The target is a protein known as an immunity repressor, and the binder is an antibody Fv directed at a largely helical site on it.

Target sequence: MTDEPRSLQIAQRLRGFLYDEGVPAIRLAQALGLSQSKIARRMTGTVALSIDELDVIADILGIRFEWLVTGNGPRFRPTTQD

Starting Fv: VH: QVQLQHSGGGLEQPGGSLRISCAASGFSIRSSVMSWVRQAPGKGLQWVSTILGFGDQTHYADSVRGRFTVSRDTSKNMVYLQMNSLRVEDTALYYCVKVDLLPFFWGQGTLVTVSS VL: DIQMTQSPATLSVSPGETVTLSCRASQSTDGWFAWYRHKAGQAPMILVSGTSSRASGAPARFSGSGYGTEFTLTITSLQSEDFAVYYCLQDNIQVLTFGQGTKVEVK

The predicted pose of the binder on its target:
Amino acid sequence: MTDEPRSLQIAQRLRGFLYDEGVPAIRLAQALGLSQSKIARRMTGTVALSIDELDVIADILGIRFEWLVTGNGPRFRPTTQD
Amino acid sequence: QVQLQHSGGGLEQPGGSLRISCAASGFSIRSSVMSWVRQAPGKGLQWVSTILGFGDQTHYADSVRGRFTVSRDTSKNMVYLQMNSLRVEDTALYYCVKVDLLPFFWGQGTLVTVSS
Amino acid sequence: DIQMTQSPATLSVSPGETVTLSCRASQSTDGWFAWYRHKAGQAPMILVSGTSSRASGAPARFSGSGYGTEFTLTITSLQSEDFAVYYCLQDNIQVLTFGQGTKVEVK
């Protein structure tokens, strides 16, 4: 049994997250300064998201980098503490 | 928690320069989209400029393009607005805004007055 | 570029009244719409995100609706803190476009 490439797994997780949260992919593209076609290719896995893109995406969405990349652990970063 | 602290406001003459600053805490500006929004006395809110967290891409309102420069220092978690060739119409309360998906977080603003 | 046109410019009403504010975008965009309340001396407060999603912390008396490029904010039973200026905003994150504001003042 052949597993899908990491980049496609990441794209699938990201698409699922955006759907669940009601965030249009174009909005993420706007935050990254990417065109609609560039974000679409990354969302389909046609172009792998770079490590730096993933880092920024995780920060923007408030999700854990490890979860985005691997699917492991909680999705969301801990709430802000006093 | 997200906090945005302003500094650097004050009085200048037309043709002068001023730099205003916004210190961010509770998040890193490295990945954030930060904007400046201003309100002149008796007027509405007006967008001034934006700096993206990826690639340092910047955007400016036409009224300030070529005179204002938005920048940041990620090591200090600071956003700056360098305002040159000041005009009377630049008099306003200037807000620093964290412009992510939602919600936006607004600072309390700093007053810039340009008058003879 | 997009322009956001609010109406009316000023609305004189009594506490307890229900009012509806309007905002029209000059064209459709792939941007995001929002309503803000701005009281003098304070930062703007988001009331509605998107067409109709009441923002966390916004009082239940605020509701939004819209169709195409036309958006409305309804405030039921106006309270004293609601006498303020209201802005619609359309943004594509990179550029923020505000309407000129509607001032809601006591009659």

Antibody residues are marked heavy or light, and unmarked residues belong to the target. Numbering runs sequentially along each chain, without an antibody scheme. At the start, the light chain meets the helix carrying I26, R27, Q30 and A31. The heavy chain shares that helix and also covers another, where acidic D52, E53 and D59 accompany hydrophobic V56 and I60.

Structures are computed, and every verdict on binding comes from a predicted score for the interface, not a measurement. Each mutant is made from, and compared with, the incumbent, the best design so far.

Light D30H replaces a CDR-L1 aspartate that rests against I26 and hydrogen-bonds to Q30. The mutant scores far below the incumbent. No reliable pose emerges, so its contacts are unknown, but a bulkier histidine ring may be unable to reproduce the aspartate's hydrogen-bonding geometry.

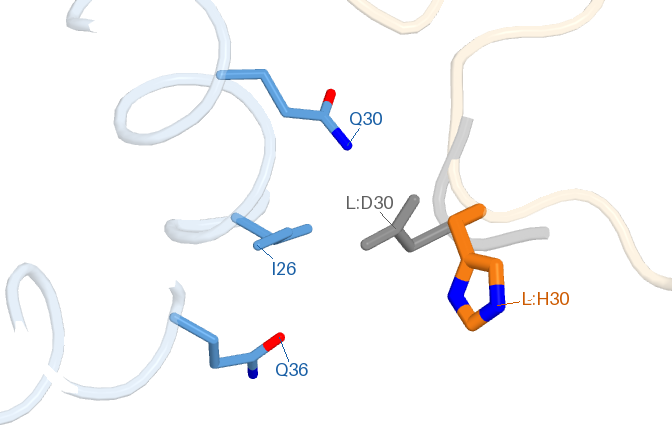
Light D30H is laid onto the incumbent's pose, with the old side chain gray, the new one orange and target I26, Q30 and Q36 blue. Here and below, any dashes link polar atoms that lie close in one sampled model; the text counts only contacts that most of the models share.

Heavy F54L comes with light D30S, light I93N and light Q94Y. Heavy F54, in CDR-H2, lies against D52, E53 and V56, and light D30 meets I26 and Q30. In CDR-L3, light I93 covers R27, Q30 and A31, while light Q94 hydrogen-bonds to the Q30 backbone. The modelled interaction gets much weaker, and the placement is uncertain. Disturbing several partners of Q30 at once is a plausible cause, though no single edit can be blamed.

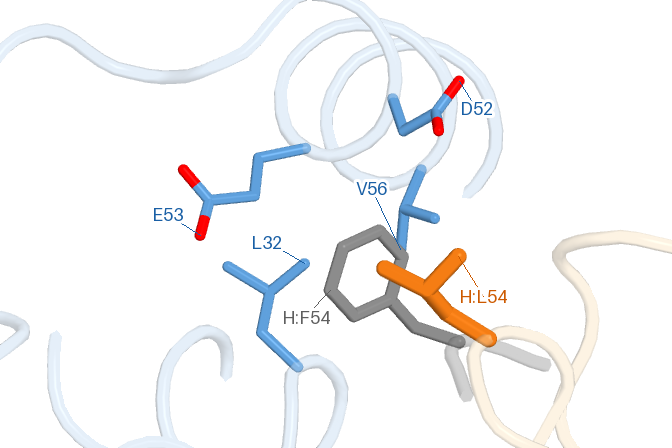
Heavy F54L is shown with target L32, D52, E53 and V56.

Light I93R puts a long, positive side chain where isoleucine touches R27, Q30 and A31. This scores far below the incumbent and yields no dependable structure. Arginine probably fits the space poorly and may also be repelled by R27.

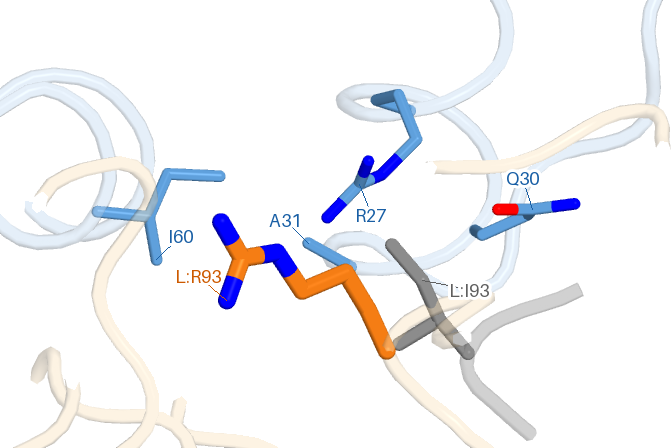
Light I93R is shown with target R27, Q30, A31 and I60.

Another mutant combines heavy L52F, heavy L101D, light D30Y and light Q94L. Heavy L52, in CDR-H2, only grazes the stretch from Q30 to G33. Heavy L101, in CDR-H3, sits against R27 and I60, with a backbone hydrogen bond to R27, and both light residues hydrogen-bond to Q30. The result is a far weaker modelled interaction with no trustworthy pose. Burying an aspartate beside I60 could be costly, as could losing the bonds to Q30, but the effects cannot be separated.

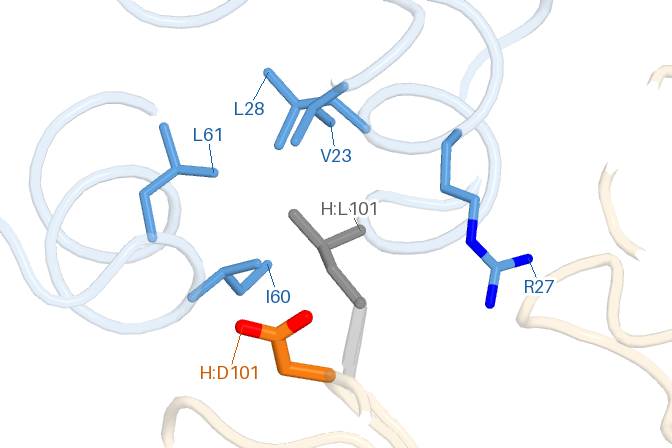
Heavy L101D is laid onto the incumbent's pose among target V23, R27, L28, I60 and L61.

Light I93T keeps the branching of the isoleucine that meets R27, Q30 and A31, in a smaller and more polar form. It scores far below the incumbent, and the complex cannot be placed with confidence. Since both arginine and threonine do badly here, the position probably needs hydrophobic bulk.

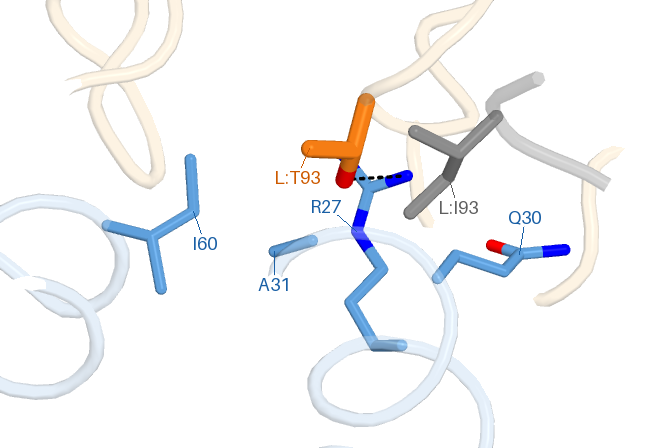
Light I93T appears beside target R27, Q30, A31 and I60.

Heavy P103I changes a CDR-H3 proline that has no consistent contact with the target. The modelled interaction gets stronger, and this mutant becomes the incumbent. The isoleucine has no steady contact either, but other residues shift. Heavy Q1 reaches T80, heavy S31 trades D59 for D55, heavy S32 takes over the hydrogen bond to D59, and heavy F54 leaves V56. Releasing proline's backbone constraint may let the heavy chain settle differently.

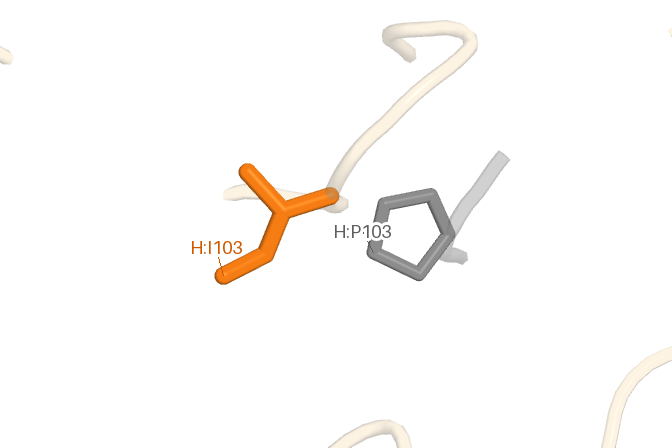
Heavy P103I is shown with no target residue near enough to draw.

Heavy V33N, heavy L52T, heavy Q57Y and light W32V arrive together. Heavy V33, in CDR-H1, now leans on I60, heavy L52 and heavy Q57 skim the region around G33, and light W32, in CDR-L1, lies against R27. The mutant scores far below the incumbent, without a reliable pose. Polarity beside I60 and the loss of a broad aromatic face are both reasonable suspects, though neither is isolated.

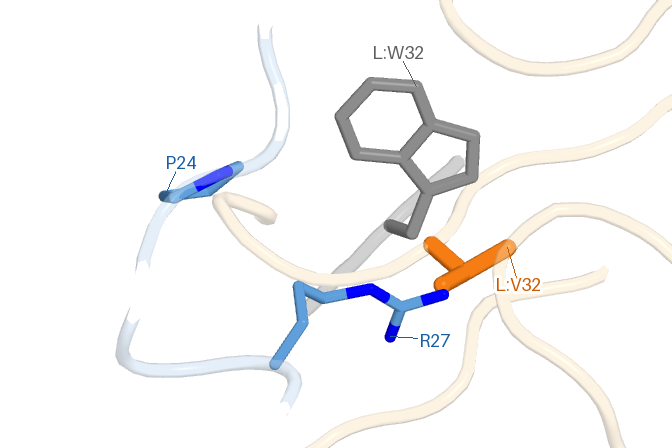
Light W32V is laid onto the incumbent's pose near target P24 and R27.

Heavy L101V shortens a residue that now touches R27, I60 and L61 and shares a backbone-to-backbone hydrogen bond with I60. It scores above the incumbent and is carried forward. Valine keeps that bond and the packing against I60 and L61, while exchanging R27 for V23, and light I93 gains contact with I60. The compact side chain seems to seat better in this hydrophobic patch.

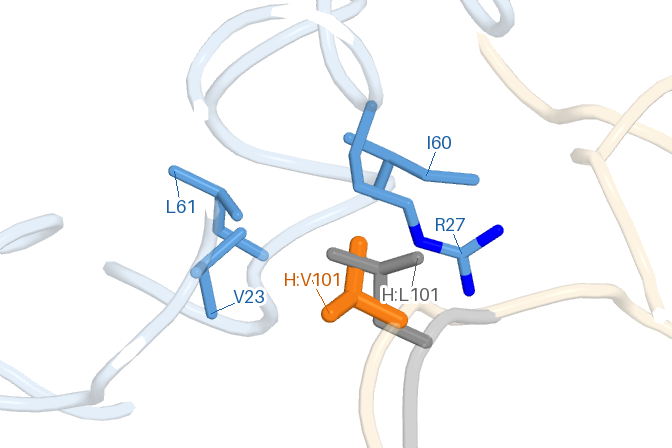
Heavy L101V is shown with target V23, R27, I60 and L61.

Heavy D100T alters the neighbouring aspartate, which only brushes D59, I60, L61 and G62. The modelled interaction gets much stronger, making this the new incumbent. Threonine packs against I60, although heavy V101 loses V23. The likely benefit is the removal of a negative charge near D59, together with a methyl group suited to the nonpolar surface of I60.

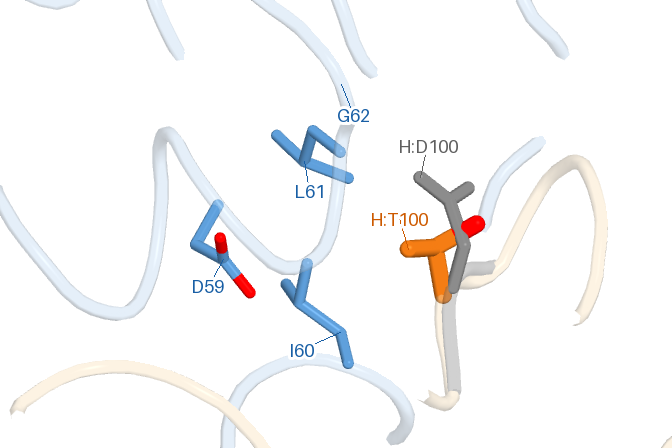
Heavy D100T is shown with target D59, I60, L61 and G62.

Light D91N neutralises a CDR-L3 aspartate that holds R27 through a salt bridge and a backbone hydrogen bond. The mutant scores below the incumbent and is dropped. Asparagine hardly reaches R27, and light D30 loses its backbone hydrogen bond to Q30. Light W32 gains V23 and light N92 gains a hydrogen bond to Q30, but these apparently do not repay the lost charge pair.

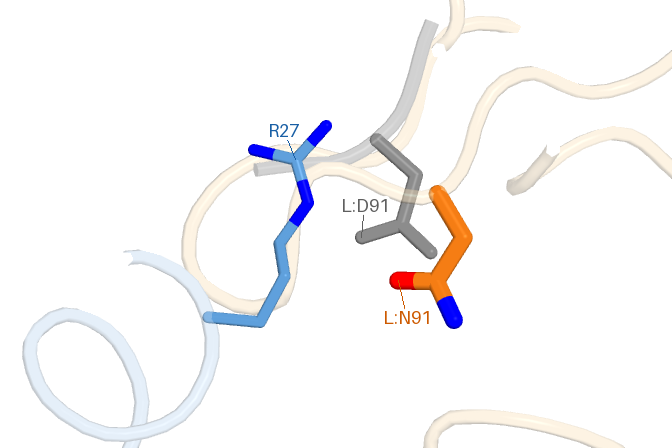
Light D91N appears beside target R27.

Heavy S31G and heavy F54Y are joined by light I93L and light Q94L. In the incumbent, heavy S31 of CDR-H1 touches D55 and V56, and heavy F54 covers L32, D52, E53 and V56. Light I93 meets R27, Q30, A31 and I60, and light Q94 bonds to the Q30 backbone. The modelled interaction weakens sharply. Glycine barely reaches the target, tyrosine keeps only V56, light L93 keeps only R27 and A31, and light L94 has no lasting contact. Heavy Q1 also leaves T80, and light D30 loses its backbone bond to Q30. Thinner contact along both helices probably explains the drop.

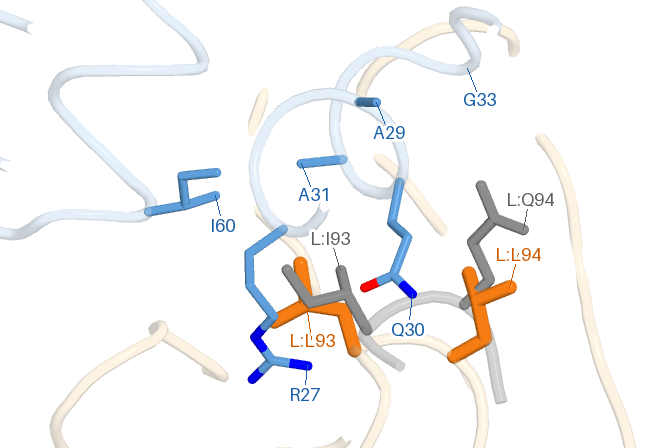
Light I93L and light Q94L are shown with target R27, Q30, A31 and I60.

Heavy L102T makes a CDR-H3 leucine with no stable target contact smaller and more polar. The mutant scores about level with the incumbent, which stays. Threonine finds no steady partner either, suggesting that neither side chain contributes much.

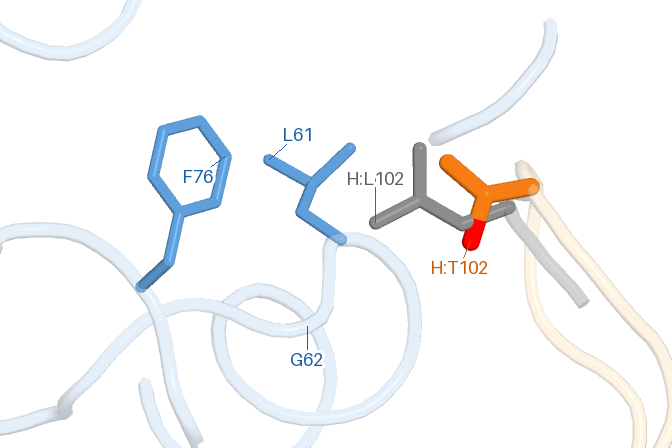
Heavy L102T is shown with target L61, G62 and F76.

Light G31R adds a large, charged side chain at a CDR-L1 position that does not regularly touch the target. The modelled interaction is essentially unchanged, and the edit is not kept. Arginine makes no consistent contact and may face solvent. Heavy Q1 loses T80 and light D30 its backbone bond to Q30, so those contacts seem dispensable.

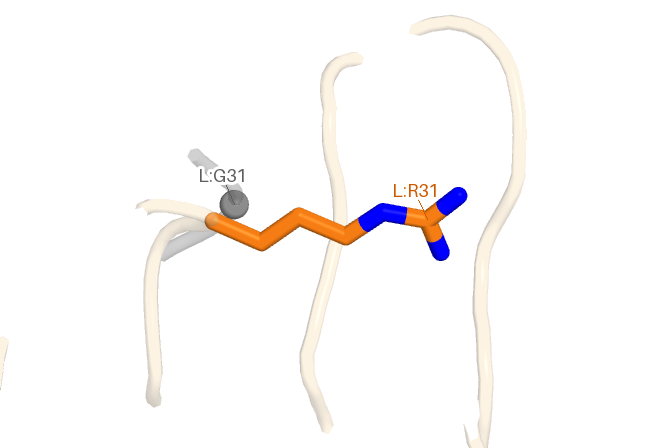
Light G31R is shown without target residues, as none is close enough to draw.

Heavy F54V, heavy T100L, light W32D and light N92H form the next mutant. Heavy F54 rests on L32, D52, E53 and V56, heavy T100 on I60, and light W32 on P24 and R27, while light N92 grazes R27 and Q30. It scores far below the incumbent and gives no credible pose. Leucine might crowd I60, or the smaller replacements for the aromatics might leave gaps, but the cause is unresolved.

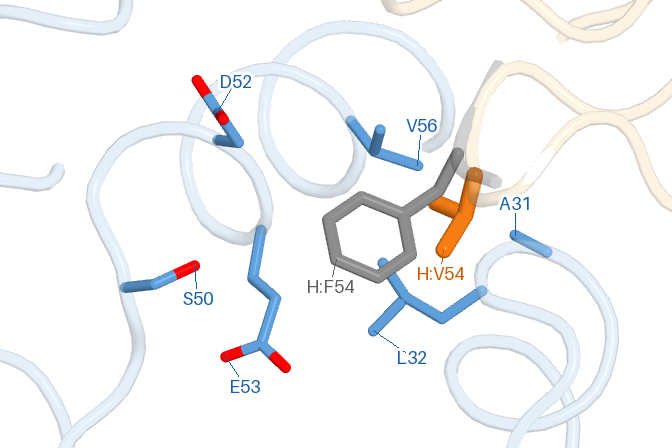
Heavy F54V is laid onto the incumbent's pose near target L32, D52, E53 and V56.

Heavy F54Y, now alone, adds a hydroxyl to the ring that covers L32, D52, E53 and V56. The score barely moves, and the incumbent stands. Tyrosine packs only against D52, while heavy W106 gains a backbone hydrogen bond to Q81. The position appears fairly tolerant, so the earlier drop with this edit probably involves its companions.

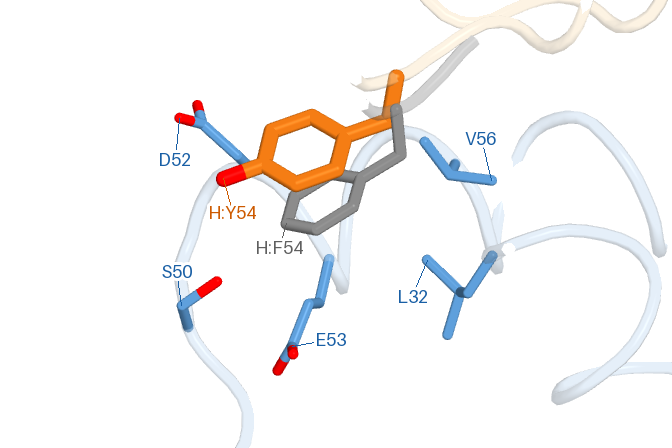
Heavy F54Y is shown with target L32, S50, D52, E53 and V56.

Heavy G53P, heavy F54L and heavy L102Y are combined with light D91N. Heavy G53, in CDR-H2, just brushes V56, and heavy F54 covers L32, D52, E53 and V56. Heavy L102 has no steady partner, and light D91 forms the salt bridge with R27. The modelled interaction gets stronger, and the mutant becomes the incumbent. Proline packs against V56, leucine retains D52, E53 and V56, and tyrosine hydrogen-bonds to E21 while lying against V23 and L61. Heavy V101 regains V23 and heavy I103 reaches T79.

There are apparent costs too. Light N91 scarcely meets R27, light W32 leaves P24 and R27, light D30 loses its backbone bond to Q30, and heavy K98 approaches the like-charged R77. Because light D91N alone scores lower, the heavy edits probably supply the gain. The tyrosine's new contacts make it a candidate, but no mutant isolates it.

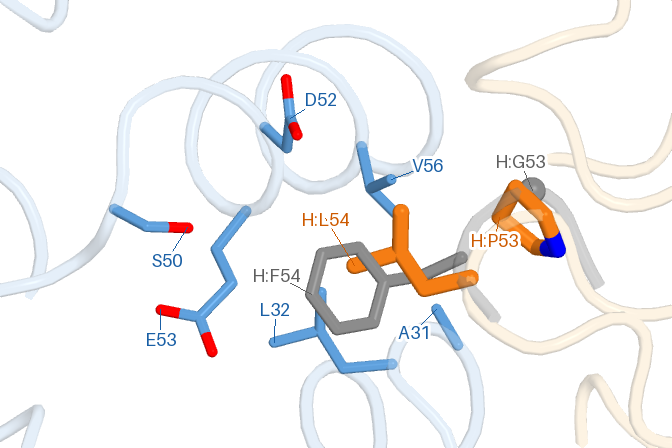
Heavy F54L and heavy G53P are shown with target L32, D52, E53 and V56.

This mutant is the best design overall and scores far above the start, with a confidently predicted interface. It carries heavy G53P, heavy F54L, heavy D100T, heavy L101V, heavy L102Y, heavy P103I and light D91N.

Final Fv: VH: QVQLQHSGGGLEQPGGSLRISCAASGFSIRSSVMSWVRQAPGKGLQWVSTILPLGDQTHYADSVRGRFTVSRDTSKNMVYLQMNSLRVEDTALYYCVKVTVYIFFWGQGTLVTVSS VL: DIQMTQSPATLSVSPGETVTLSCRASQSTDGWFAWYRHKAGQAPMILVSGTSSRASGAPARFSGSGYGTEFTLTITSLQSEDFAVYYCLQNNIQVLTFGQGTKVEVK

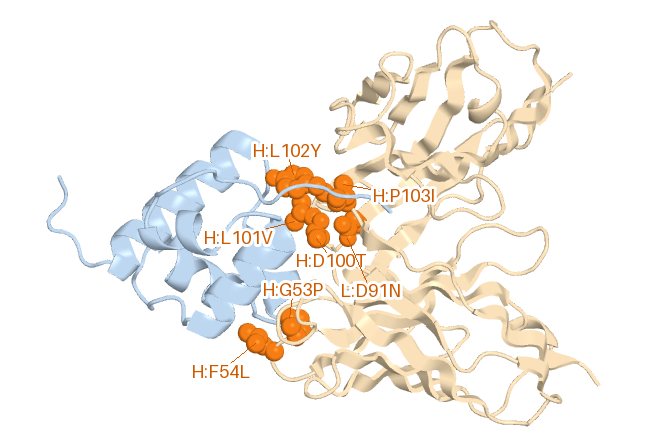
The final complex shows the target in pale blue and the binder in pale orange, with side chains that differ from the start as orange spheres.

Against this target, the predictions favor a CDR-H3 fitted to the hydrophobic patch of V23, I60 and L61. That means a small, uncharged residue at heavy 100, a compact hydrophobe at heavy 101 with its backbone bonded to I60, and isoleucine over proline at heavy 103. Tyrosine at heavy 102, proline at heavy 53 and leucine at heavy 54 are supported only in combination. Around the patch, heavy V33 lies against A31 and I60, while D59 takes a hydrogen bond from heavy S32 and a salt bridge from heavy K98.

On the light chain, the predictions favor isoleucine at light 93, aspartate over histidine at light 30 and, less certainly, a glutamine at light 94 to bond with the Q30 backbone. The salt bridge from light 91 to R27 appears helpful but can be traded for gains elsewhere. They disfavor polar or charged residues at light 93, an acid at heavy 100, and replacing several partners of Q30 at once.